Designing a minibinder against a MarR family regulator

The surface covered by this binder runs along a helix of the target rich in charged side chains, then across a neighbouring patch formed by the end of another helix, loops and parts of strands. The target is a bacterial winged helix-turn-helix transcriptional regulator of the MarR family. The binder is an 82-residue minibinder that meets it with two helices.

Target sequence: MLRERILQNHGTWAMESVGRIAVEAWEALFRASATIERDLRAGDAWGELAGPEYGVLYELTKAPDGVRITDLGEDVLLTQAGISRLAGRLVEKGLVERVPDPEDGRATRLVLTTAGADAQRRIGRIHAREILTAMSERLSPDELQQMTRLCAKLIGAGDDEQGDAGHPPSPTG

Starting binder sequence: SEAKKRRKFYIYLELFRQARSEVRWYRRHYKKAIASGASPKKVEILRGWLKNAIAEAEELRRQVLEAAKEAGLLEEFEREVG

In silico complex, binder last:
Amino acid sequence: MLRERILQNHGTWAMESVGRIAVEAWEALFRASATIERDLRAGDAWGELAGPEYGVLYELTKAPDGVRITDLGEDVLLTQAGISRLAGRLVEKGLVERVPDPEDGRATRLVLTTAGADAQRRIGRIHAREILTAMSERLSPDELQQMTRLCAKLIGAGDDEQGDAGHPPSPTG
Amino acid sequence: SEAKKRRKFYIYLELFRQARSEVRWYRRHYKKAIASGASPKKVEILRGWLKNAIAEAEELRRQVLEAAKEAGLLEEFEREVG
Repeated sequence: MLRERILQNHGTWAMESVGRIAVEAWEALFRASATIERDLRAGDAWGELAGPEYGVLYELTKAPDGVRITDLGEDVLLTQAGISRLAGRLVEKGLVERVPDPEDGRATRLVLTTAGADAQRRIGRIHAREILTAMSERLSPDELQQMTRLCAKLIGAGDDEQGDAGHPPSPTG
Repeated sequence: SEAKKRRKFYIYLELFRQARSEVRWYRRHYKKAIASGASPKKVEILRGWLKNAIAEAEELRRQVLEAAKEAGLLEEFEREVG
């Protein structure tokens, strides 16, 4: 009788607790992510570049031959008008050049200058240091590994290979 | 403070590993451009990118060494960085 009541209570309590724990876990994840993102945006990594400007530079490092402006929208989640304005600012800063597309003379490619590649690498390194500091000050190595495993399960990416080797972390937010 | 010094060492070690991986990536693209007969301007740009990536990796290596000295982790530095 006592053993059966305990098992029955564990089953019912576990299902009810799963619902409450799931909501609490989601809220904790959202708040932690928002807090870390806010702190990183306030850091020194960005200097005079906005996050979307860094994102364009980051995508251009993947393609030394350049990327069509029309193709960047898929990678950086911006409208074509937004990308054109960002490109204009990056060209004015000497970080990017516009060149004619060799396959379609009416199309324009964006290509990193050496200064643009240097800026992306510098900002990416500062950003990586801020991430590493923020995470390692708050969580132990075991906790970080556990969080990575749990987040991979939520994303559905637990069996996938990691992203591009040797590239700095993409900016988030 | 001792925990802080150890954390600093491992942070810079990871930054160095990332920079070293980037050097390998830029070297591959530089070599591919030469092998494919890319224009002299493109080769010069990629050489500049590679040169600057190497300089950053060398600076990070020095910072890892300094952090290792501060943390008493010189044996770990030799094992991980060489």

All structures here are predictions, and every change in binding is a computer model's estimate from those structures, not a measurement. Each mutant is built from and compared with the template, meaning the best design so far, beginning with the starting sequence. Mutations are always in the binder.

The first mutant has aspartate in place of Glu14, methionine in place of Lys42 and tyrosine in place of Glu56. It is expected to be a much weaker binder, and the model cannot place it reliably on the target. In the template, Glu14 rests against the target's Leu132, Lys42 forms a salt bridge with its Asp65, and Glu56 pairs with its Arg121 and Arg125. Neither methionine nor tyrosine can make those charge pairs, a plausible cause, although the three mutations cannot be judged separately.

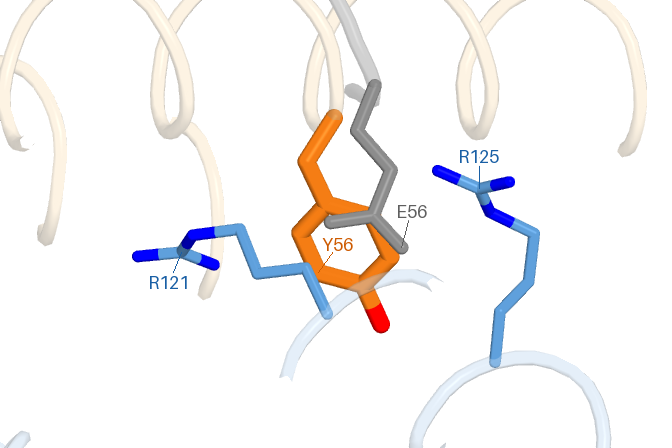
Tyrosine in place of Glu56 near the target's Arg121 and Arg125, with the old side chain in gray, the new one in orange and target residues in blue. Each close-up shows one of several predicted models, with close polar atoms joined by dashes; the discussion ignores those that don't recur across predictions.

With glutamate in place of Leu15, the next mutant is expected to bind far more weakly. Leu15, on the first helix, lies among the target's Arg125, Ala128, Arg129 and Leu132, and without it no dependable complex emerges. The nearby arginines might seem to invite an acid, but their long stems also provide nonpolar surface. Together with alanine and leucine, they probably form a patch where covering a charge is costly.

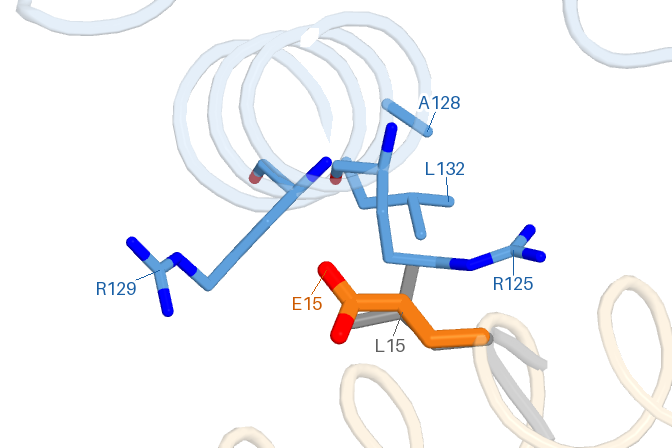
Glutamate in place of Leu15, overlaid on the template's pose, with the target's Arg125, Ala128, Arg129 and Leu132.

Arginine in place of Trp25 gives what is expected to be a stronger binder. The tryptophan leans on the target's Thr61, Lys62, Pro64 and His167, whereas the arginine hydrogen bonds to both the backbone and the side chain of Thr61. The binder's Tyr26 and His29 also gain contacts at this helix end, while its Glu22 loses touch with the target's Pro168. Helix ends expose backbone carbonyls, so a flexible hydrogen bond donor may suit this spot better than a bulky ring. This mutant becomes the template.

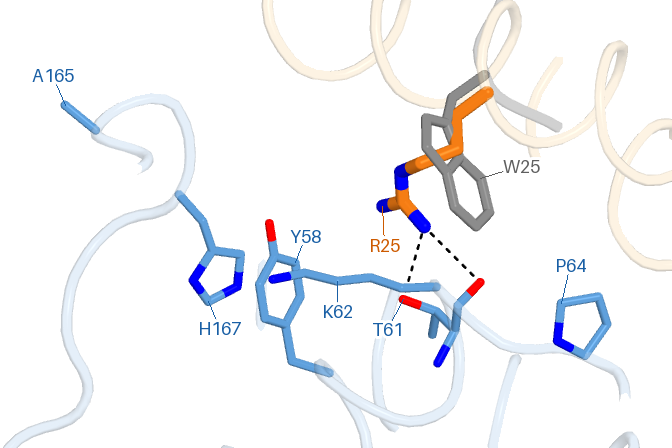
Arginine in place of Trp25, with target residues including Thr61, Lys62, Pro64 and His167.

Next comes aspartate in place of Asn52, and a much weaker binder is expected. Asn52, on the second helix, hydrogen bonds to the target's Asp118. Aspartate has nearly the same shape but exchanges a donor for a negative charge. Repulsion between the two acids is the likely reason that the mutant has no trustworthy docked position.

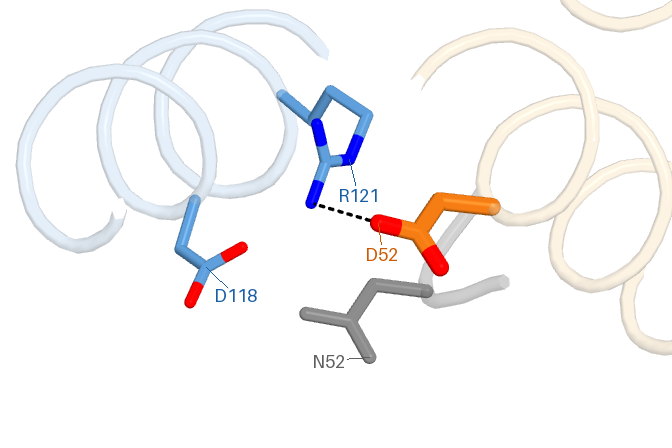
Aspartate in place of Asn52, beside the target's Asp118 and Arg121.

The mutant with tyrosine in place of His29 is expected to be a stronger binder. Like histidine, tyrosine hydrogen bonds to the backbone of the target's Thr61 and touches Pro64, though it no longer leans on Lys62. Elsewhere, the binder's Lys41 gains a salt bridge with the target's Glu97, the backbone of Ile45 bonds to its Thr114, and Asn52 settles against its Asp118. Arg25 gives up its bond to the Thr61 side chain. Since the local contacts change little, the benefit may come from how the larger ring seats the whole binder. Tyr29 joins Arg25 in the template.

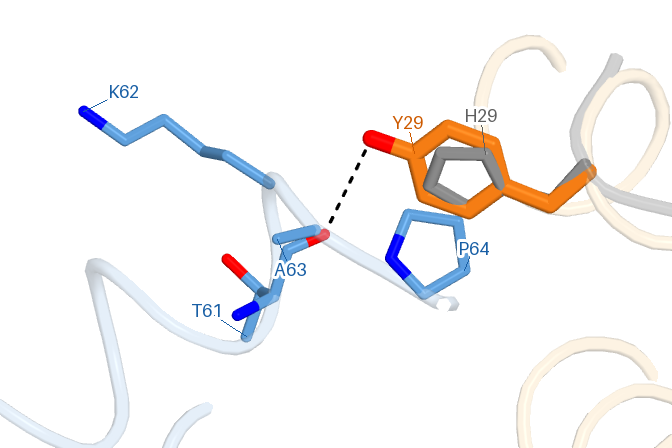
Tyrosine in place of His29, with the target's Thr61, Lys62, Ala63 and Pro64.

Phenylalanine in place of Ile11 is expected to make a weaker binder. Isoleucine sits against the target's Leu132 and Thr133, and the ring keeps both while reaching Ser136. However, the binder's Arg7 loses the target's Glu137, Leu15 loses Arg129, and Glu56 loses its salt bridge with Arg121. New contacts from Ile45 and Trp49 to the target's Thr113 apparently do not compensate. The ring may nudge the helix out of its best fit.

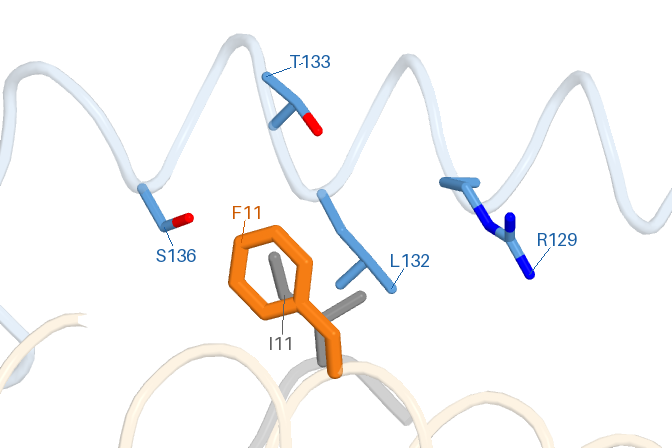
Phenylalanine in place of Ile11, facing the target's Arg129, Leu132, Thr133 and Ser136.

With aspartate in place of Glu56, the mutant is expected to be about as strong a binder as the template, which stays unchanged. Glutamate pairs with the target's Arg121 and Arg125. The shorter acid keeps the salt bridge to Arg125 and merely touches Arg121, suggesting that the bridge to Arg121 is dispensable.

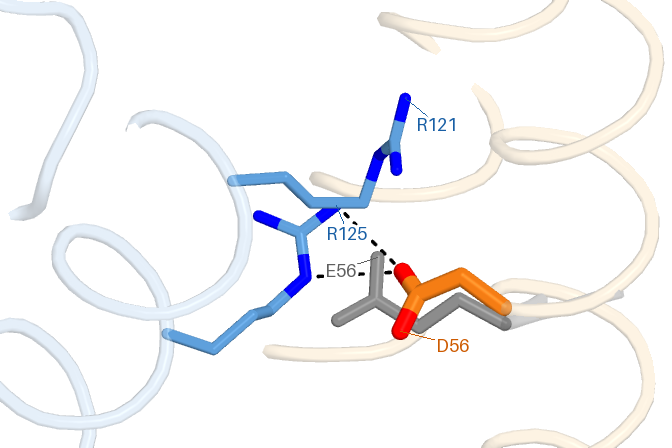
Aspartate in place of Glu56, with the target's Arg121 and Arg125.

Another mutant combines proline in place of Ile11, tyrosine in place of Glu22 and leucine in place of Glu56. The expectation is a far weaker binder, for which the model finds no convincing arrangement. Proline lacks the backbone hydrogen that a helix needs and could distort the segment facing the target's Leu132 and Thr133. The other mutations remove the acids paired with its Arg121 and Arg125. Any of these could contribute.

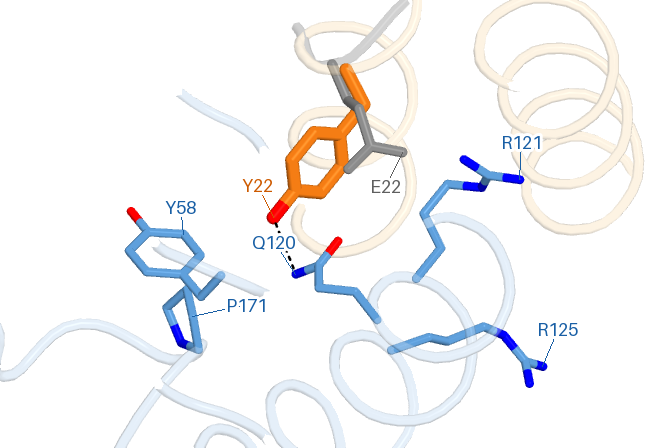
Tyrosine in place of Glu22, with target residues including Gln120, Arg121 and Arg125.

A weaker binder is expected from tyrosine in place of Arg7. Both side chains lie against the target's Ser136 and Glu137, so the contacts do not explain the difference. Arginine's positive charge may be useful near Glu137 even without a salt bridge.

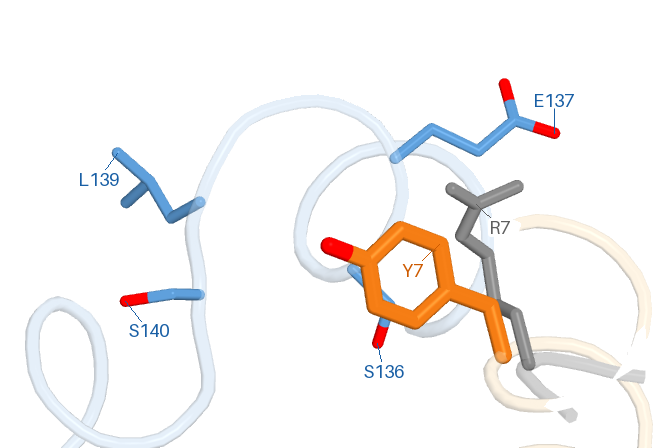
Tyrosine in place of Arg7, near the target's Ser136, Glu137, Leu139 and Ser140.

Leucine in place of Ile11 is expected to yield a weaker binder. It keeps the target's Leu132 but trades Thr133 for Arg129, and the binder's Arg7 slips away from Ser136. Leucine and isoleucine are equal in size and differ in where they branch. Taken with the phenylalanine result, this suggests that the site responds to shape as well as nonpolar character.

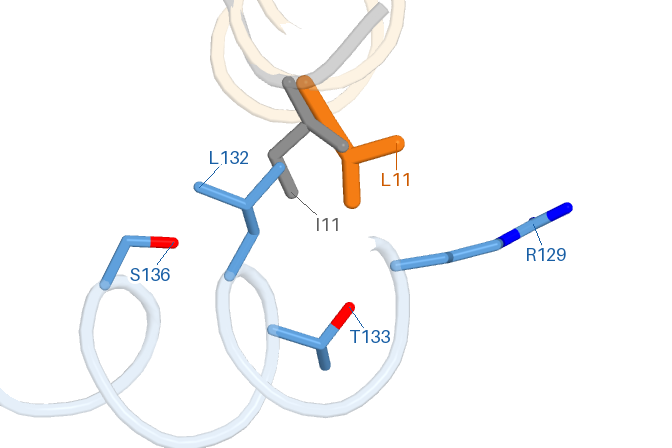
Leucine in place of Ile11, with the target's Arg129, Leu132, Thr133 and Ser136.

The following mutant carries glutamate in place of Ala3, threonine in place of Ile45 and glycine in place of Asn52. It is expected to be a stronger binder. Position 3 makes no lasting contact with the target before or after. Thr45 retains the backbone hydrogen bond to the target's Thr114 and adds contact with Thr113. Gly52 gives up the bond to Asp118 and only grazes that residue and Arg121. Meanwhile, the binder's Trp49 loses contact with Thr114, and Glu56 loses its bridge to Arg121. Smaller side chains may let the second helix sit more comfortably, but no single mutation can be credited. All three enter the template.

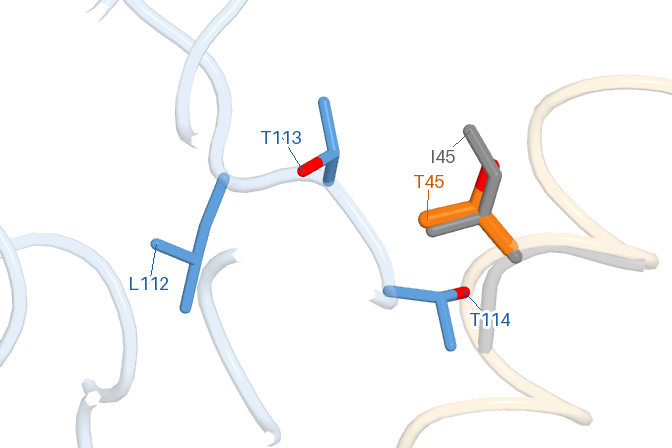
Threonine in place of Ile45, beside the target's Leu112, Thr113 and Thr114.

Phenylalanine in place of Leu15, leucine in place of Tyr26 and glutamine in place of Lys41 together give what is expected to be a much weaker binder. Its position on the target is uncertain, so only the old contacts offer clues. A ring may crowd the patch of Ala128, Arg129 and Leu132 that Leu15 occupies. Leucine may not reproduce the contact of Tyr26 with the target's Thr61, and glutamine cannot form a salt bridge with its Glu97.

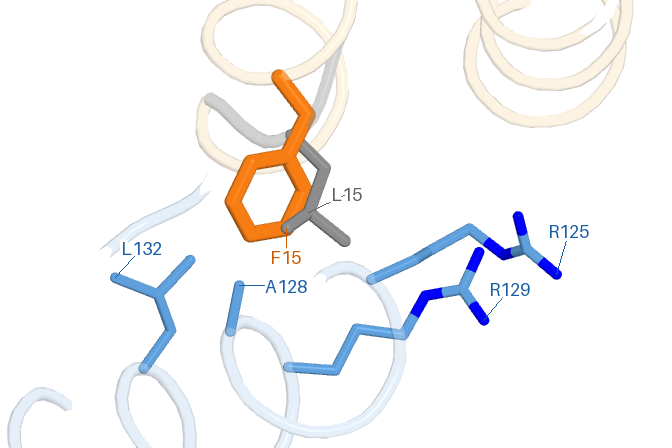
Phenylalanine in place of Leu15, with the target's Arg125, Ala128, Arg129 and Leu132.

With asparagine in place of Ile11, phenylalanine in place of Arg25 and valine in place of Ala53, the mutant is expected to bind far more weakly. No reliable complex is predicted. Asparagine puts a polar group where isoleucine meets the target's Leu132, and the phenylalanine ring cannot donate arginine's hydrogen bond to the Thr61 backbone. Valine adds bulk where alanine just brushes the target's Arg121. The share of each is unknown.

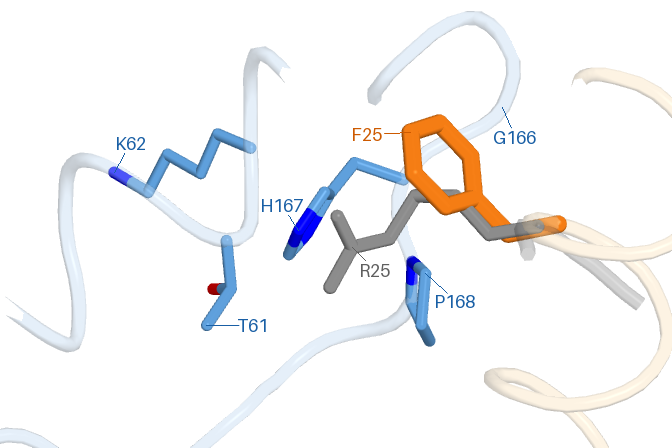
Phenylalanine in place of Arg25, with the target's Thr61, Lys62, Gly166, His167 and Pro168.

A mutant with valine in place of Tyr26, leucine in place of Tyr29 and leucine in place of Glu56 is expected to be a much weaker binder. Val26 fails to hold the contact with the target's Thr61. Leu29 still touches Pro64 but lacks tyrosine's hydrogen bonds to the backbones of Thr61 and Lys62. Leu56 lies against Arg121 and Arg125 without the salt bridge to the latter. The binder's Glu22 also loses its bridge to Arg121, Thr45 leaves Thr113, and Trp49 loses its bond to the Leu112 backbone. Nonpolar contact seems a poor substitute for these polar links taken together.

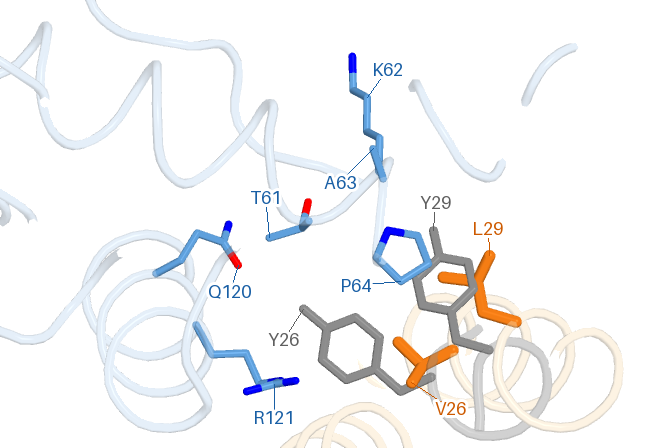
Leucine in place of Tyr29 and valine in place of Tyr26, with target residues including Thr61, Lys62 and Pro64.

Glutamate in place of Ala19, tyrosine in place of Glu22 and alanine in place of Leu46 are expected to produce a weaker binder. Where alanine made no regular contact, Glu19 forms salt bridges with the target's Arg121 and Arg125. Tyr22 exchanges the old bridge to Arg121 for simple contact and a hydrogen bond to Gln120. The binder's Arg25 regains the Thr61 side chain, and Ala53 meets Arg121. Against this, Ala46 loses leucine's hold on the target's Pro64, Tyr26 leaves Thr61, and Thr45 parts from Thr113 and Thr114. The new charge pairs apparently cannot offset the loosening around the loops.

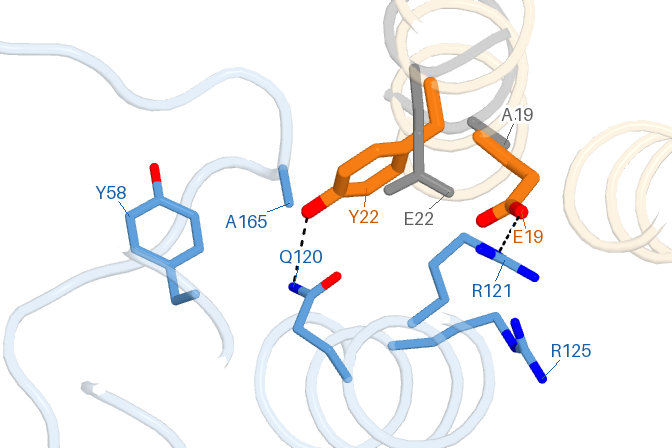
Tyrosine in place of Glu22 and glutamate in place of Ala19, with target residues including Gln120, Arg121 and Arg125.

The best design overall is the template carrying Glu3, Arg25, Tyr29, Thr45 and Gly52. It is expected to be a much stronger binder than the starting design, and its interface is predicted with confidence.

Final binder sequence: SEEKKRRKFYIYLELFRQARSEVRRYRRYYKKAIASGASPKKVETLRGWLKGAIAEAEELRRQVLEAAKEAGLLEEFEREVG

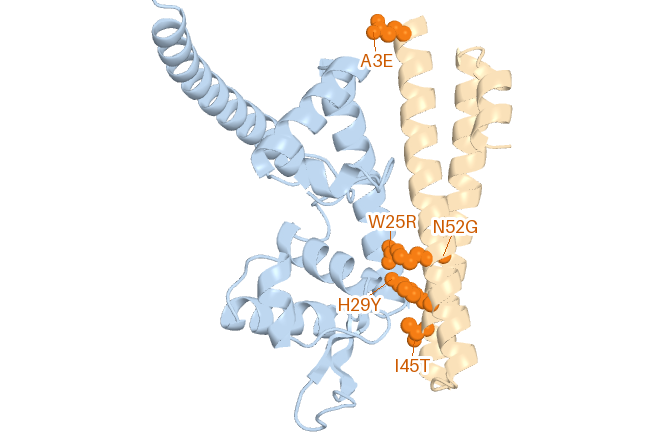
The final complex, with the target in pale blue, the binder in pale orange and the side chains that differ from the start as orange spheres.

Around the target's Leu132, the predictions favor closely fitting aliphatic side chains at binder positions 11 and 15, namely isoleucine and leucine, with arginine at 7 near the target's Glu137. They argue against a ring or a different branching pattern at 11, and against an acid at 15. At the helix end around the target's Thr61, they favor hydrogen bond donors, Arg25 and Tyr29, supported by Tyr26. The binder's Leu46 and Trp49 cover the target's Pro64, with Trp49 also reaching Leu112 and Ala117.

The favored design also matches the target's charges, with acids at binder positions 22 and 56 facing Arg121 and Arg125, and lysines at 41 and 42 facing Glu97 and Asp65. Either acid serves at 56, while the evidence for keeping these charges comes from combined mutations. Threonine at 45 and glycine at 52 are favored as part of a group, and a negative charge at 52, opposite the target's Asp118, is best avoided.